Designing a minibinder against an integrating conjugative element protein

The starting design is a 94-residue minibinder with three helices, set against an integrating conjugative element protein from a Chromatiales bacterium.

Target sequence: MLWLWCVPLLAGGAYQGFSAPQITFPVETPGMQAAIGVIDRELAHPPLRSIAILGADDISVQWLKINRGYLKSLGAIGIVVNVESFEQLEILRSYSSIPLIALSGAWAIEHYGVVYPVLIDARAGRLRQ

Starting design: MLSEEERRRREEEELRKEVEEYRKEVLKLGKEYLKELKEKYKSAKGGERSMTKYKMEVIEFAIEDLEEYGSEPDEGFKEYLEQLKKAIEEAKKQ

Predicted starting complex, target first:
């Protein structure tokens, strides 16, 4: 109950095509990359649960540390879309206040873009860094 | 000659049957893999133990999710089932 690894189901009665959880490493998402961006926009259809999208890079680590309290308060789940090994994922998990799972991010590109770290903030109805 | 509504209903029922067959197959594969992971965990140590535990958590959750979601006639869900099947098969090969 405390732990839901479910790739979130979206409103509208359709499964939104989240990729299945990756069980082996590396987990890669061609076309997505780490950057400090200017993302801050309204979500037309916020998901039921807040989602943090991140990689294993230094930008994502720093972002995770800075946002530790807020992410926990949201009850967010973190999706690590580029990570080379389980060891690398474990290092990320050691900095995180929320569950992190490794999952290819192809599902995110159309609606959320190609830059991480980014927060799909269901409470605020916004996509932001 | 079928009406538009009857044609849609037949397509939906065919998709539902296909999804249910996939869902049953993936649940079976997932439970088999979970058993393998549990056996491996008994003797695993250090980093291998941590990784096995993570894999168990991921697959346990996927199984629970499939049991709760059901067999909706949804192309996106079918694609998810196909991807999950492939992920389990790949993981079992090591």
């Amino acid at each position: 109950m405390l732990w839901l690894w479910c790739v979130p189901l979206l409103a509208g009665g359709a499964y939104q095509g989240f990729s299945a959880p990756q069980i082996t490493f590396p987990v890669e998402t061609p076309g997505m990359q780490a950057a400090i961006g200017v993302i801050d926009r309204e979500l037309a259809h916020p998901p039921l649960r807040s989602i943090a999208i991140l990689g294993a890079d230094d930008i994502s680590v720093q972002w995770l540390k800075i946002n530790r309290g807020y992410l926990k308060s949201l009850g967010a789940i973190g999706i690590v879309v580029n990570v080379e090994s389980f060891e690398q994922l474990e290092i990320l998990r050691s900095y995180s206040s929320i569950p992190l799972i490794a999952l290819s991010g192809a599902w995110a590109i159309e609606h959320y873009g190609v830059v991480y770290p980014v927060l799909i903030d269901a409470r605020a109805g916004r996509l932001r860094q | 000659m079928l009406s538009e509504e009857e044609r849609r209903r037949r397509e939906e029922e065919e998709l539902r049957k296909e999804v249910e067959e996939y869902r049953k197959e993936v649940l079976k594969l997932g439970k088999e893999y979970l058993k393998e992971l549990k056996e491996k965990y008994k003797s695993a140590k250090g980093g291998e133990r941590s990784m096995t535990k993570y894999k168990m958590e991921v697959i346990e959750f996927a199984i629970e999710d499939l049991e709760e979601y059901g067999s909706e006639p949804d192309e996106g869900f079918k694609e998810y089932l196909e991807q999950l099947k492939k992920a389990i098969e790949e993981a079992k090969k090591q």

The binder's second helix lies along the target, with Y54 against target F25, F86, L89 and R93 and hydrogen bonded to the backbone of target A102. On the same helix, V58 meets target P21 and F61 meets target L4. The third helix follows a long target loop, where binder F77 and Y80 share target Y15 and binder L84 rests on target A20. The first helix reaches target I23 through Y33.

All structures and binding changes here are computed by a model, and none is measured. Each candidate is built from, and compared with, the best design so far, called the template.

Candidate 1. The first mutation is E to Y at position 68, on the second helix, where the glutamate has no steady contact with the target. It is predicted to be tolerated, and the template stays as it is. The tyrosine reaches target L4, while binder V58 loses touch with target P21. The gain and the loss may roughly cancel.

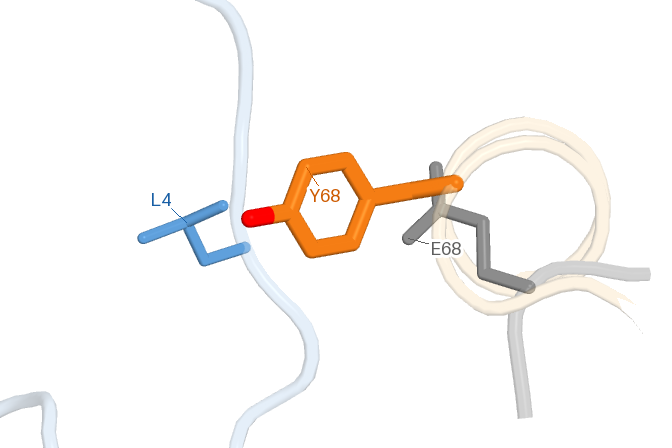
E to Y at position 68 beside target L4, with the old side chain in gray, the new one in orange and the target in blue. Each close-up shows one of several predicted models, with close polar atoms joined by dashes; the text follows the consensus of the predictions, so the two can differ.

Candidate 2. Three mutations come together: D to Q at position 65 and E to Y at position 68, on the second helix, and K to L at position 78, on the third. D65 only grazes target C6, and the other two have no steady partner. The combination is predicted to be advantageous and becomes the template. The binder shifts its pose, with Q65 against target W3 and L4, Y68 against target L48, and L78 still without a partner. Uncharged side chains plausibly suit this nonpolar patch better than acids do. Y68 alone made no clear difference, however, and no single mutation can take the credit.

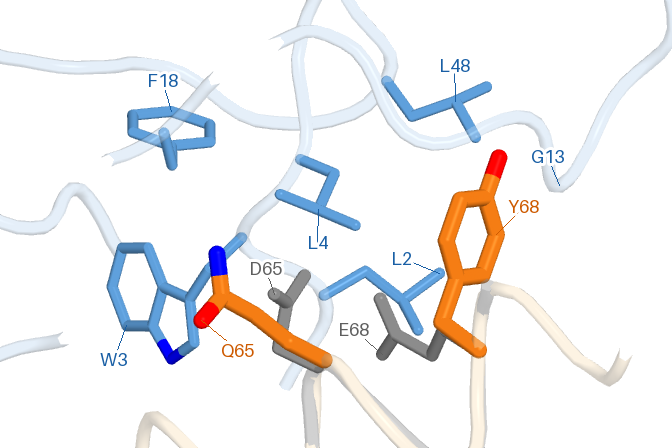
D to Q at position 65 and E to Y at position 68 near target W3, L4 and L48, with the old binder laid onto the new pose.

Candidate 3. In the loop between the second and third helices, E to D at position 72 shortens an acid that brushes target G12. The change is predicted to be tolerated and is not kept. D72 brushes target A14 instead, and binder Y68 picks up target G13. With the charge preserved and the residue's contact still light, there is probably little to gain or lose.

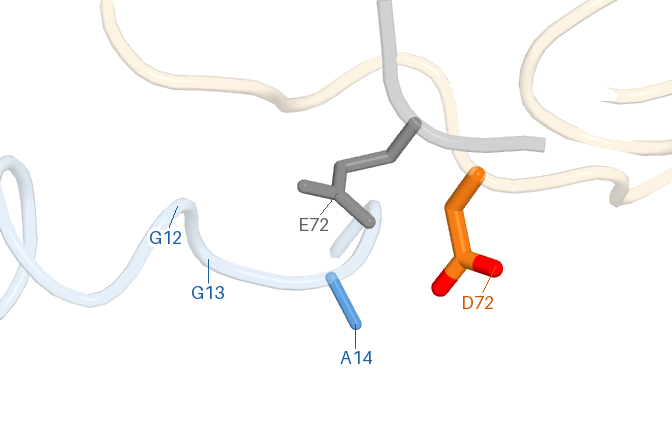
E to D at position 72, with target G12, G13 and A14.

Candidate 4. This candidate combines Y to W at position 54, E to L at position 64 and G to Y at position 76. In the template, Y54 sits against target F86, L89 and I101 and hydrogen bonds to the backbone of target A102. E64 lightly touches target R49, and G76 is at the edge of target Y15. The set is predicted to be severely damaging and is dropped. The model cannot place the binder with confidence, so there are no new contacts to read. Tryptophan may be too bulky for the tyrosine's site, but the other mutations could also be responsible.

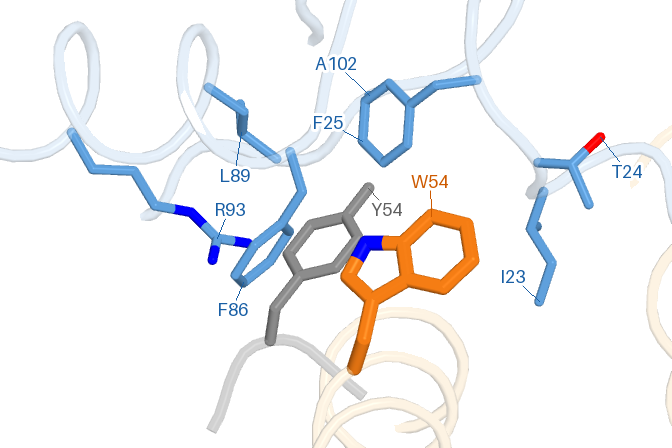
Y to W at position 54, with target residues including F86, L89, R93 and A102.

Candidate 5. F to Y at position 77 adds a hydroxyl to a third-helix ring that leans on target Y15. This is predicted to be tolerated, leaving the template unchanged. The new ring keeps the same partner, and binder Y68 gains target G13. The hydroxyl appears to be accommodated without adding much.

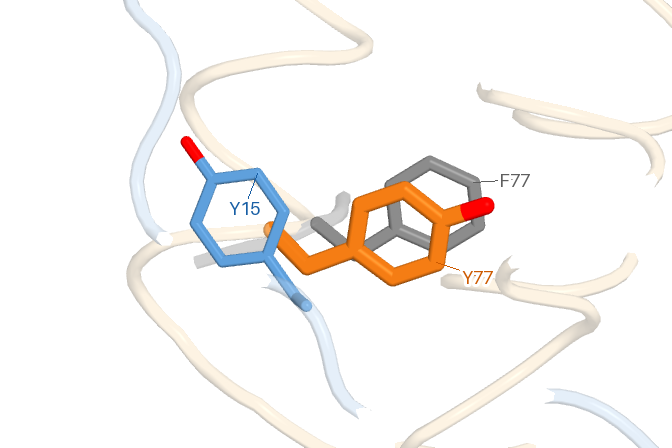
F to Y at position 77, next to target Y15.

Candidate 6. On the second helix, F to L at position 61 replaces a ring surrounded by target W3, P21, I77 and I101. The mutation is predicted to be damaging and is discarded. Of those partners, leucine retains only W3. Binder I59 gains target I23 and binder D74 gains target Y15, but these evidently do not compensate. The likely reason is that the smaller side chain cannot span this broad hydrophobic site.

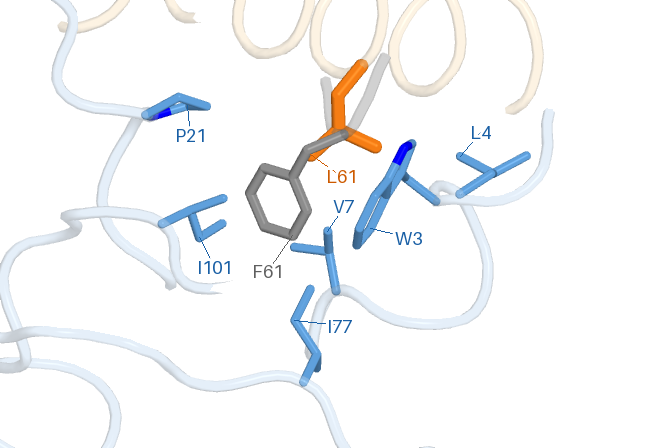
F to L at position 61, among target W3, P21, I77 and I101.

Candidate 7. The mutations are Y to F at position 54, V to A at position 58 and Y to F at position 69, all on the second helix. Y54 bonds to the backbone of target A102 amid its hydrophobic neighbors, and V58 covers target P21. Y69 lies against target L4 and A14 and bonds to the backbone of L4. Together, the changes are predicted to be severely damaging, so the template stands. No reliable pose emerges. Removing both hydroxyls may cost backbone hydrogen bonds, and alanine may leave a gap, but these effects cannot be separated.

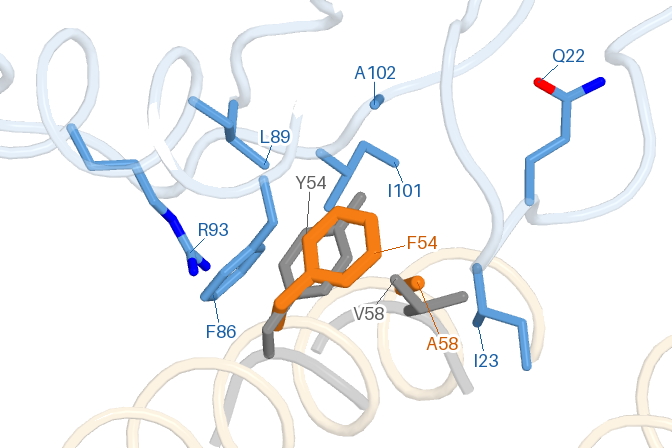
Y to F at position 54 and V to A at position 58, with target residues including I23, F86, I101 and A102.

Candidate 8. F to I at position 77 exchanges the ring beside target Y15 for a branched aliphatic side chain. It is predicted to be tolerated and is not carried forward. Isoleucine contacts target V7 instead, which suggests that another nonpolar contact can stand in for the aromatic pairing.

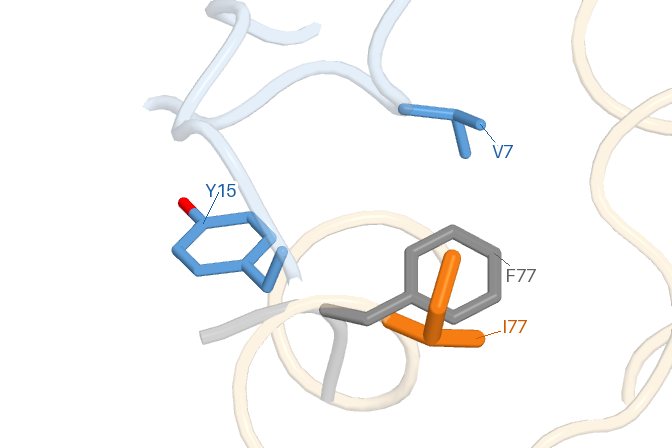
F to I at position 77, with target V7 and Y15.

Candidate 9. Here Y to H at position 54 is joined by Y to W at position 68 and F to Y at position 77. The old residues contact, respectively, the target site around F86 and A102, target L48 and target Y15. This trio is predicted to be severely damaging and is set aside. The binder's placement is too uncertain to interpret. Since Y77 was tolerated alone, suspicion falls on the other two. Histidine is smaller and more polar than tyrosine and may fill the site poorly, while tryptophan may crowd its neighbors.

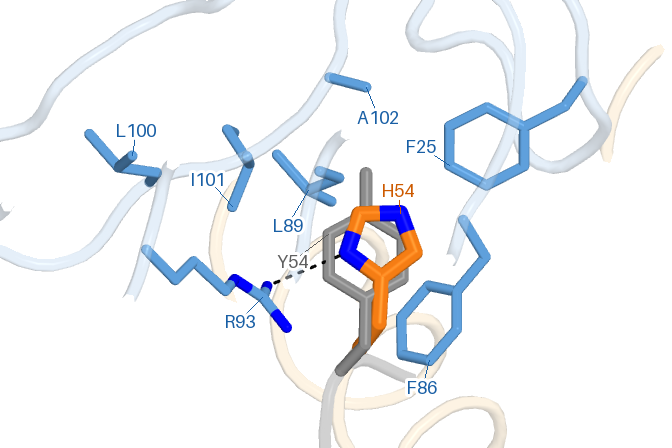
Y to H at position 54, with target residues including F86, L89, I101 and A102.

Candidate 10. V to K at position 58 puts a long, charged side chain where valine rests on target P21. The substitution is predicted to be damaging, and valine stays. Lysine keeps P21, reaches target I101 and hydrogen bonds to the backbones of target Q22 and A102. Binder F61 and Q65 gain target F18 and binder L84 settles on target P21, while binder K55 loses target I23. Burying a charge in this largely nonpolar site probably costs more than the added contacts return.

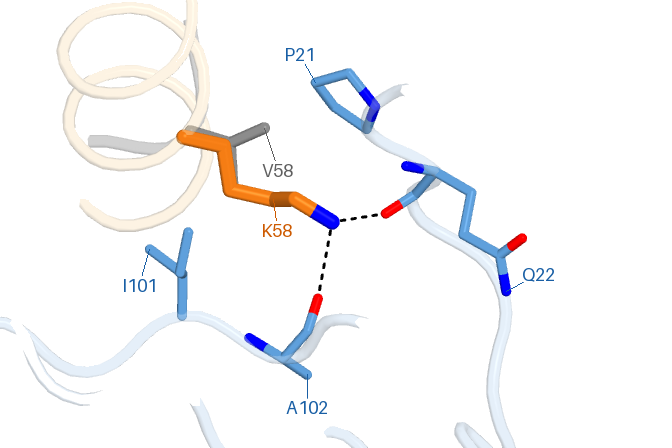
V to K at position 58, with target P21, Q22, I101 and A102.

Candidate 11. E to M at position 64 changes the second-helix acid that lightly touches target R49. It is predicted to be damaging and is not adopted. Methionine finds target C6, but it cannot offer the arginine an opposite charge. That attraction may matter even when direct contact is slight.

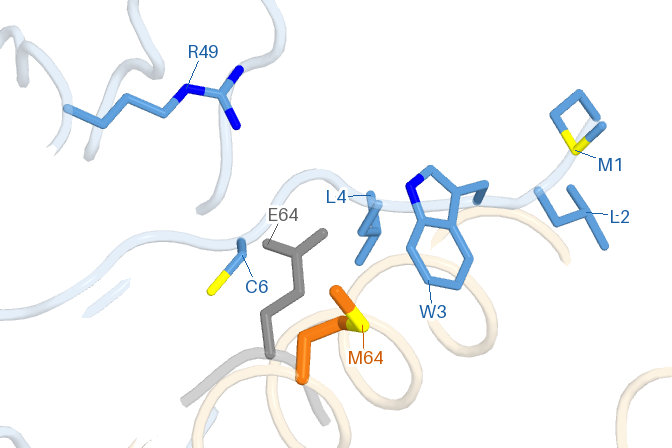
E to M at position 64, with target residues including C6 and R49.

Candidate 12. F to V at position 77 puts a small branched side chain in place of the ring on target Y15. The swap is predicted to be tolerated, and the template holds. Valine meets target F18, and binder L84 rests more fully on target P21. As with tyrosine and isoleucine, the position seems able to find a partner for hydrophobic side chains of quite different shapes.

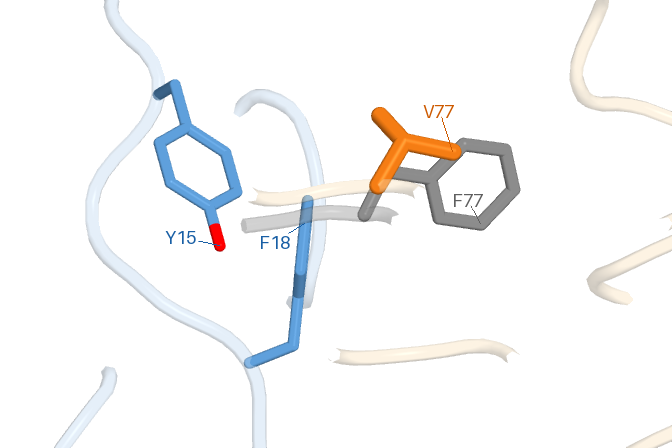
F to V at position 77, with target Y15 and F18.

Candidate 13. This one carries E to W at position 57, E to N at position 64 and L to D at position 84. E57 forms a salt bridge with target R93, E64 is near target R49, and L84 skims target A20 and P21. The result is predicted to be severely damaging, and none of it is kept. The model finds no dependable binding arrangement. Both acids facing arginines are gone and a new charge appears beside a nonpolar stretch, any of which could contribute.

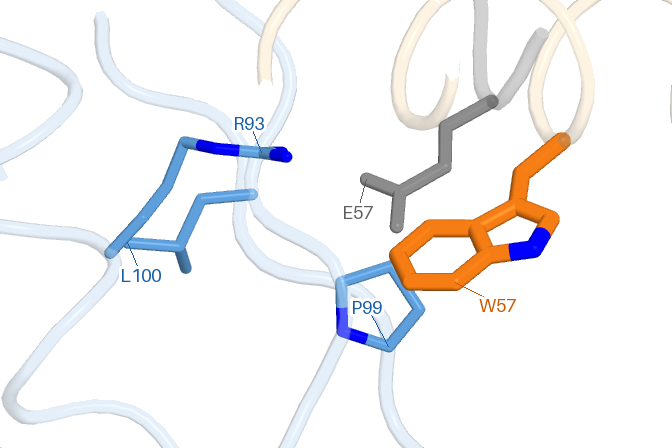
E to W at position 57 near target R93, P99 and L100, with the variant laid onto the earlier design's pose.

Candidate 14. E to D at position 72 and F to Y at position 77 are combined with L to I at position 84. E72 brushes target G12, F77 leans on target Y15, and L84 skims target A20 and P21. The three are predicted to be advantageous, and all enter the template. D72 now lies against target A14 and hydrogen bonds to the backbone of target Y15, while Y77 and I84 keep the old partners. Binder Y68 gains target G12, and binder Q83 gains target A20. The binder may fit more closely along the target loop. D72 and Y77 were each neutral alone, so the benefit could come from I84 or from the combination.

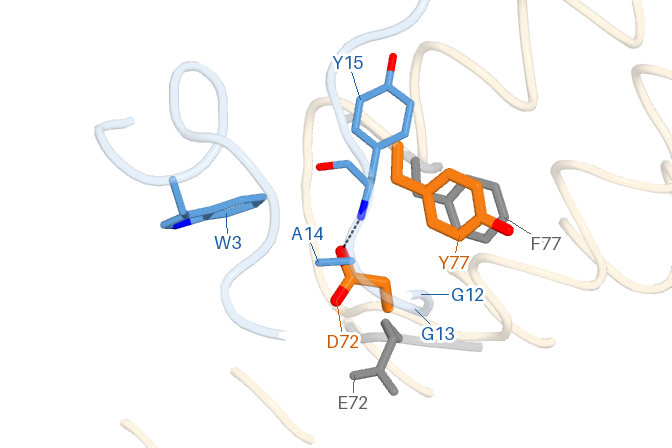
E to D at position 72 and F to Y at position 77, with target residues including G12, A14 and Y15.

Candidate 15. On the third helix, A to V at position 87 enlarges a residue that just reaches target P21. This mutation is predicted to be advantageous and joins the template. Valine contacts target I23. Binder Y54 also gains target I23 and F25, along with a hydrogen bond to the backbone of target Q22. The extra nonpolar bulk may fill a gap and settle the target loop against the tyrosine.

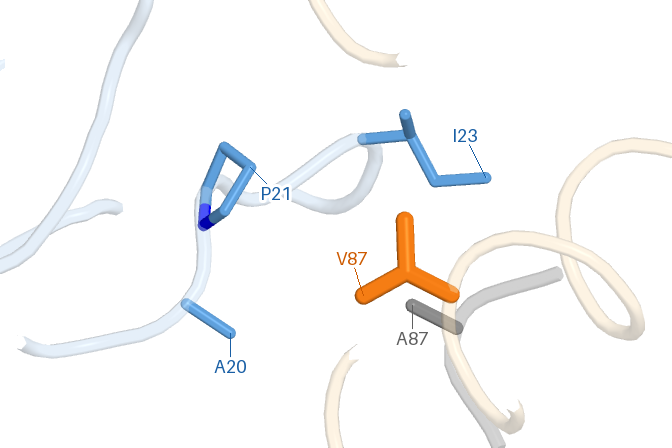
A to V at position 87, with target A20, P21 and I23.

Candidate 16. Y to L at position 22 alters a first-helix residue with no steady target contact. The change is predicted to be advantageous and is kept. Leucine has no target partner either, while binder Y54 loses target F25 and binder F61 loses target P21. The contacts do not explain the gain, though an effect on the binder's own fold is possible.

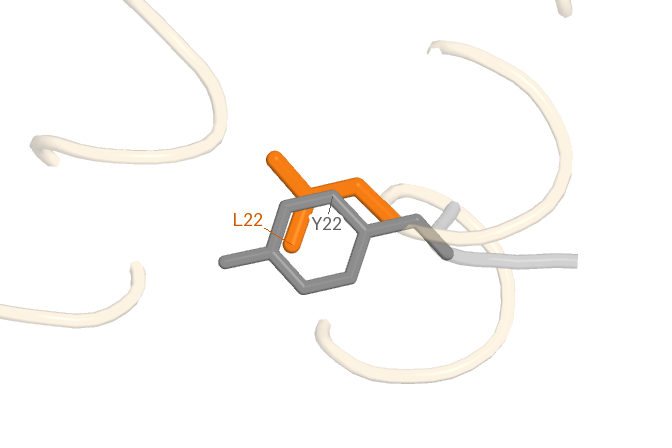
Y to L at position 22, with no target residue close enough to be drawn.

Candidate 16 is the best design overall. It has a confidently modelled interface and is predicted to bind far better than the start. It carries L22, Q65, Y68, D72, Y77, L78, I84 and V87 from candidates 2, 14, 15 and 16.

Final design: MLSEEERRRREEEELRKEVEELRKEVLKLGKEYLKELKEKYKSAKGGERSMTKYKMEVIEFAIEQLEYYGSDPDEGYLEYLEQIKKVIEEAKKQ

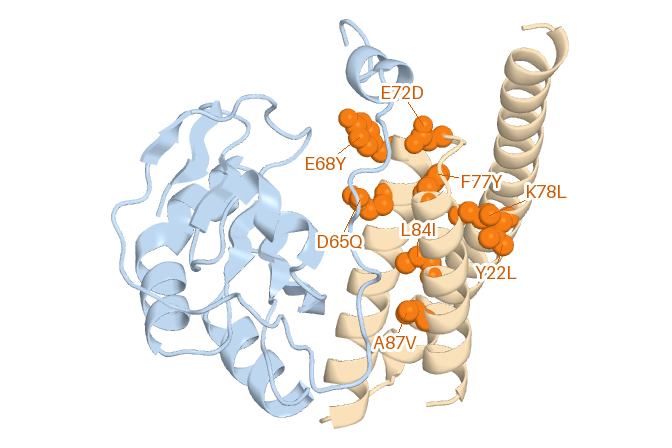
The final complex, with the target in pale blue, the binder in pale orange and the side chains that differ from the start as orange spheres.

For this target, the predictions favor a hydrophobic core along the binder's second helix. In the final model, binder Y54 sits among target I23, F86, L89, R93 and I101 and bonds to the backbones of target Q22 and A102. Every candidate replacing it is predicted to be severely damaging, though each also has other mutations. Position 58 favors valine over lysine against target P21, I23 and I101. Position 61 favors phenylalanine over leucine, with the ring finally lying against target F18, I77 and L103. Flanking this core, binder E57 and E64 form salt bridges with target R93 and R49, with the clearer evidence for keeping an acid at position 64.

Along the target loop from G13 to I23, the predictions favor uncharged Q65, tyrosines at 68, 69 and 80, and a short acid at 72 that bonds to the backbone of target Y15, though these are supported by combinations or modelled contacts alone. Position 77 accepts a range of aromatic and aliphatic side chains. Isoleucine fits at 84 and valine is preferred to alanine at 87, although V87 has no steady target contact in the final model. The predictions argue against putting a positive charge at 58, shrinking the ring at 61, removing the acids that face the arginines, or giving up the tyrosine at 54.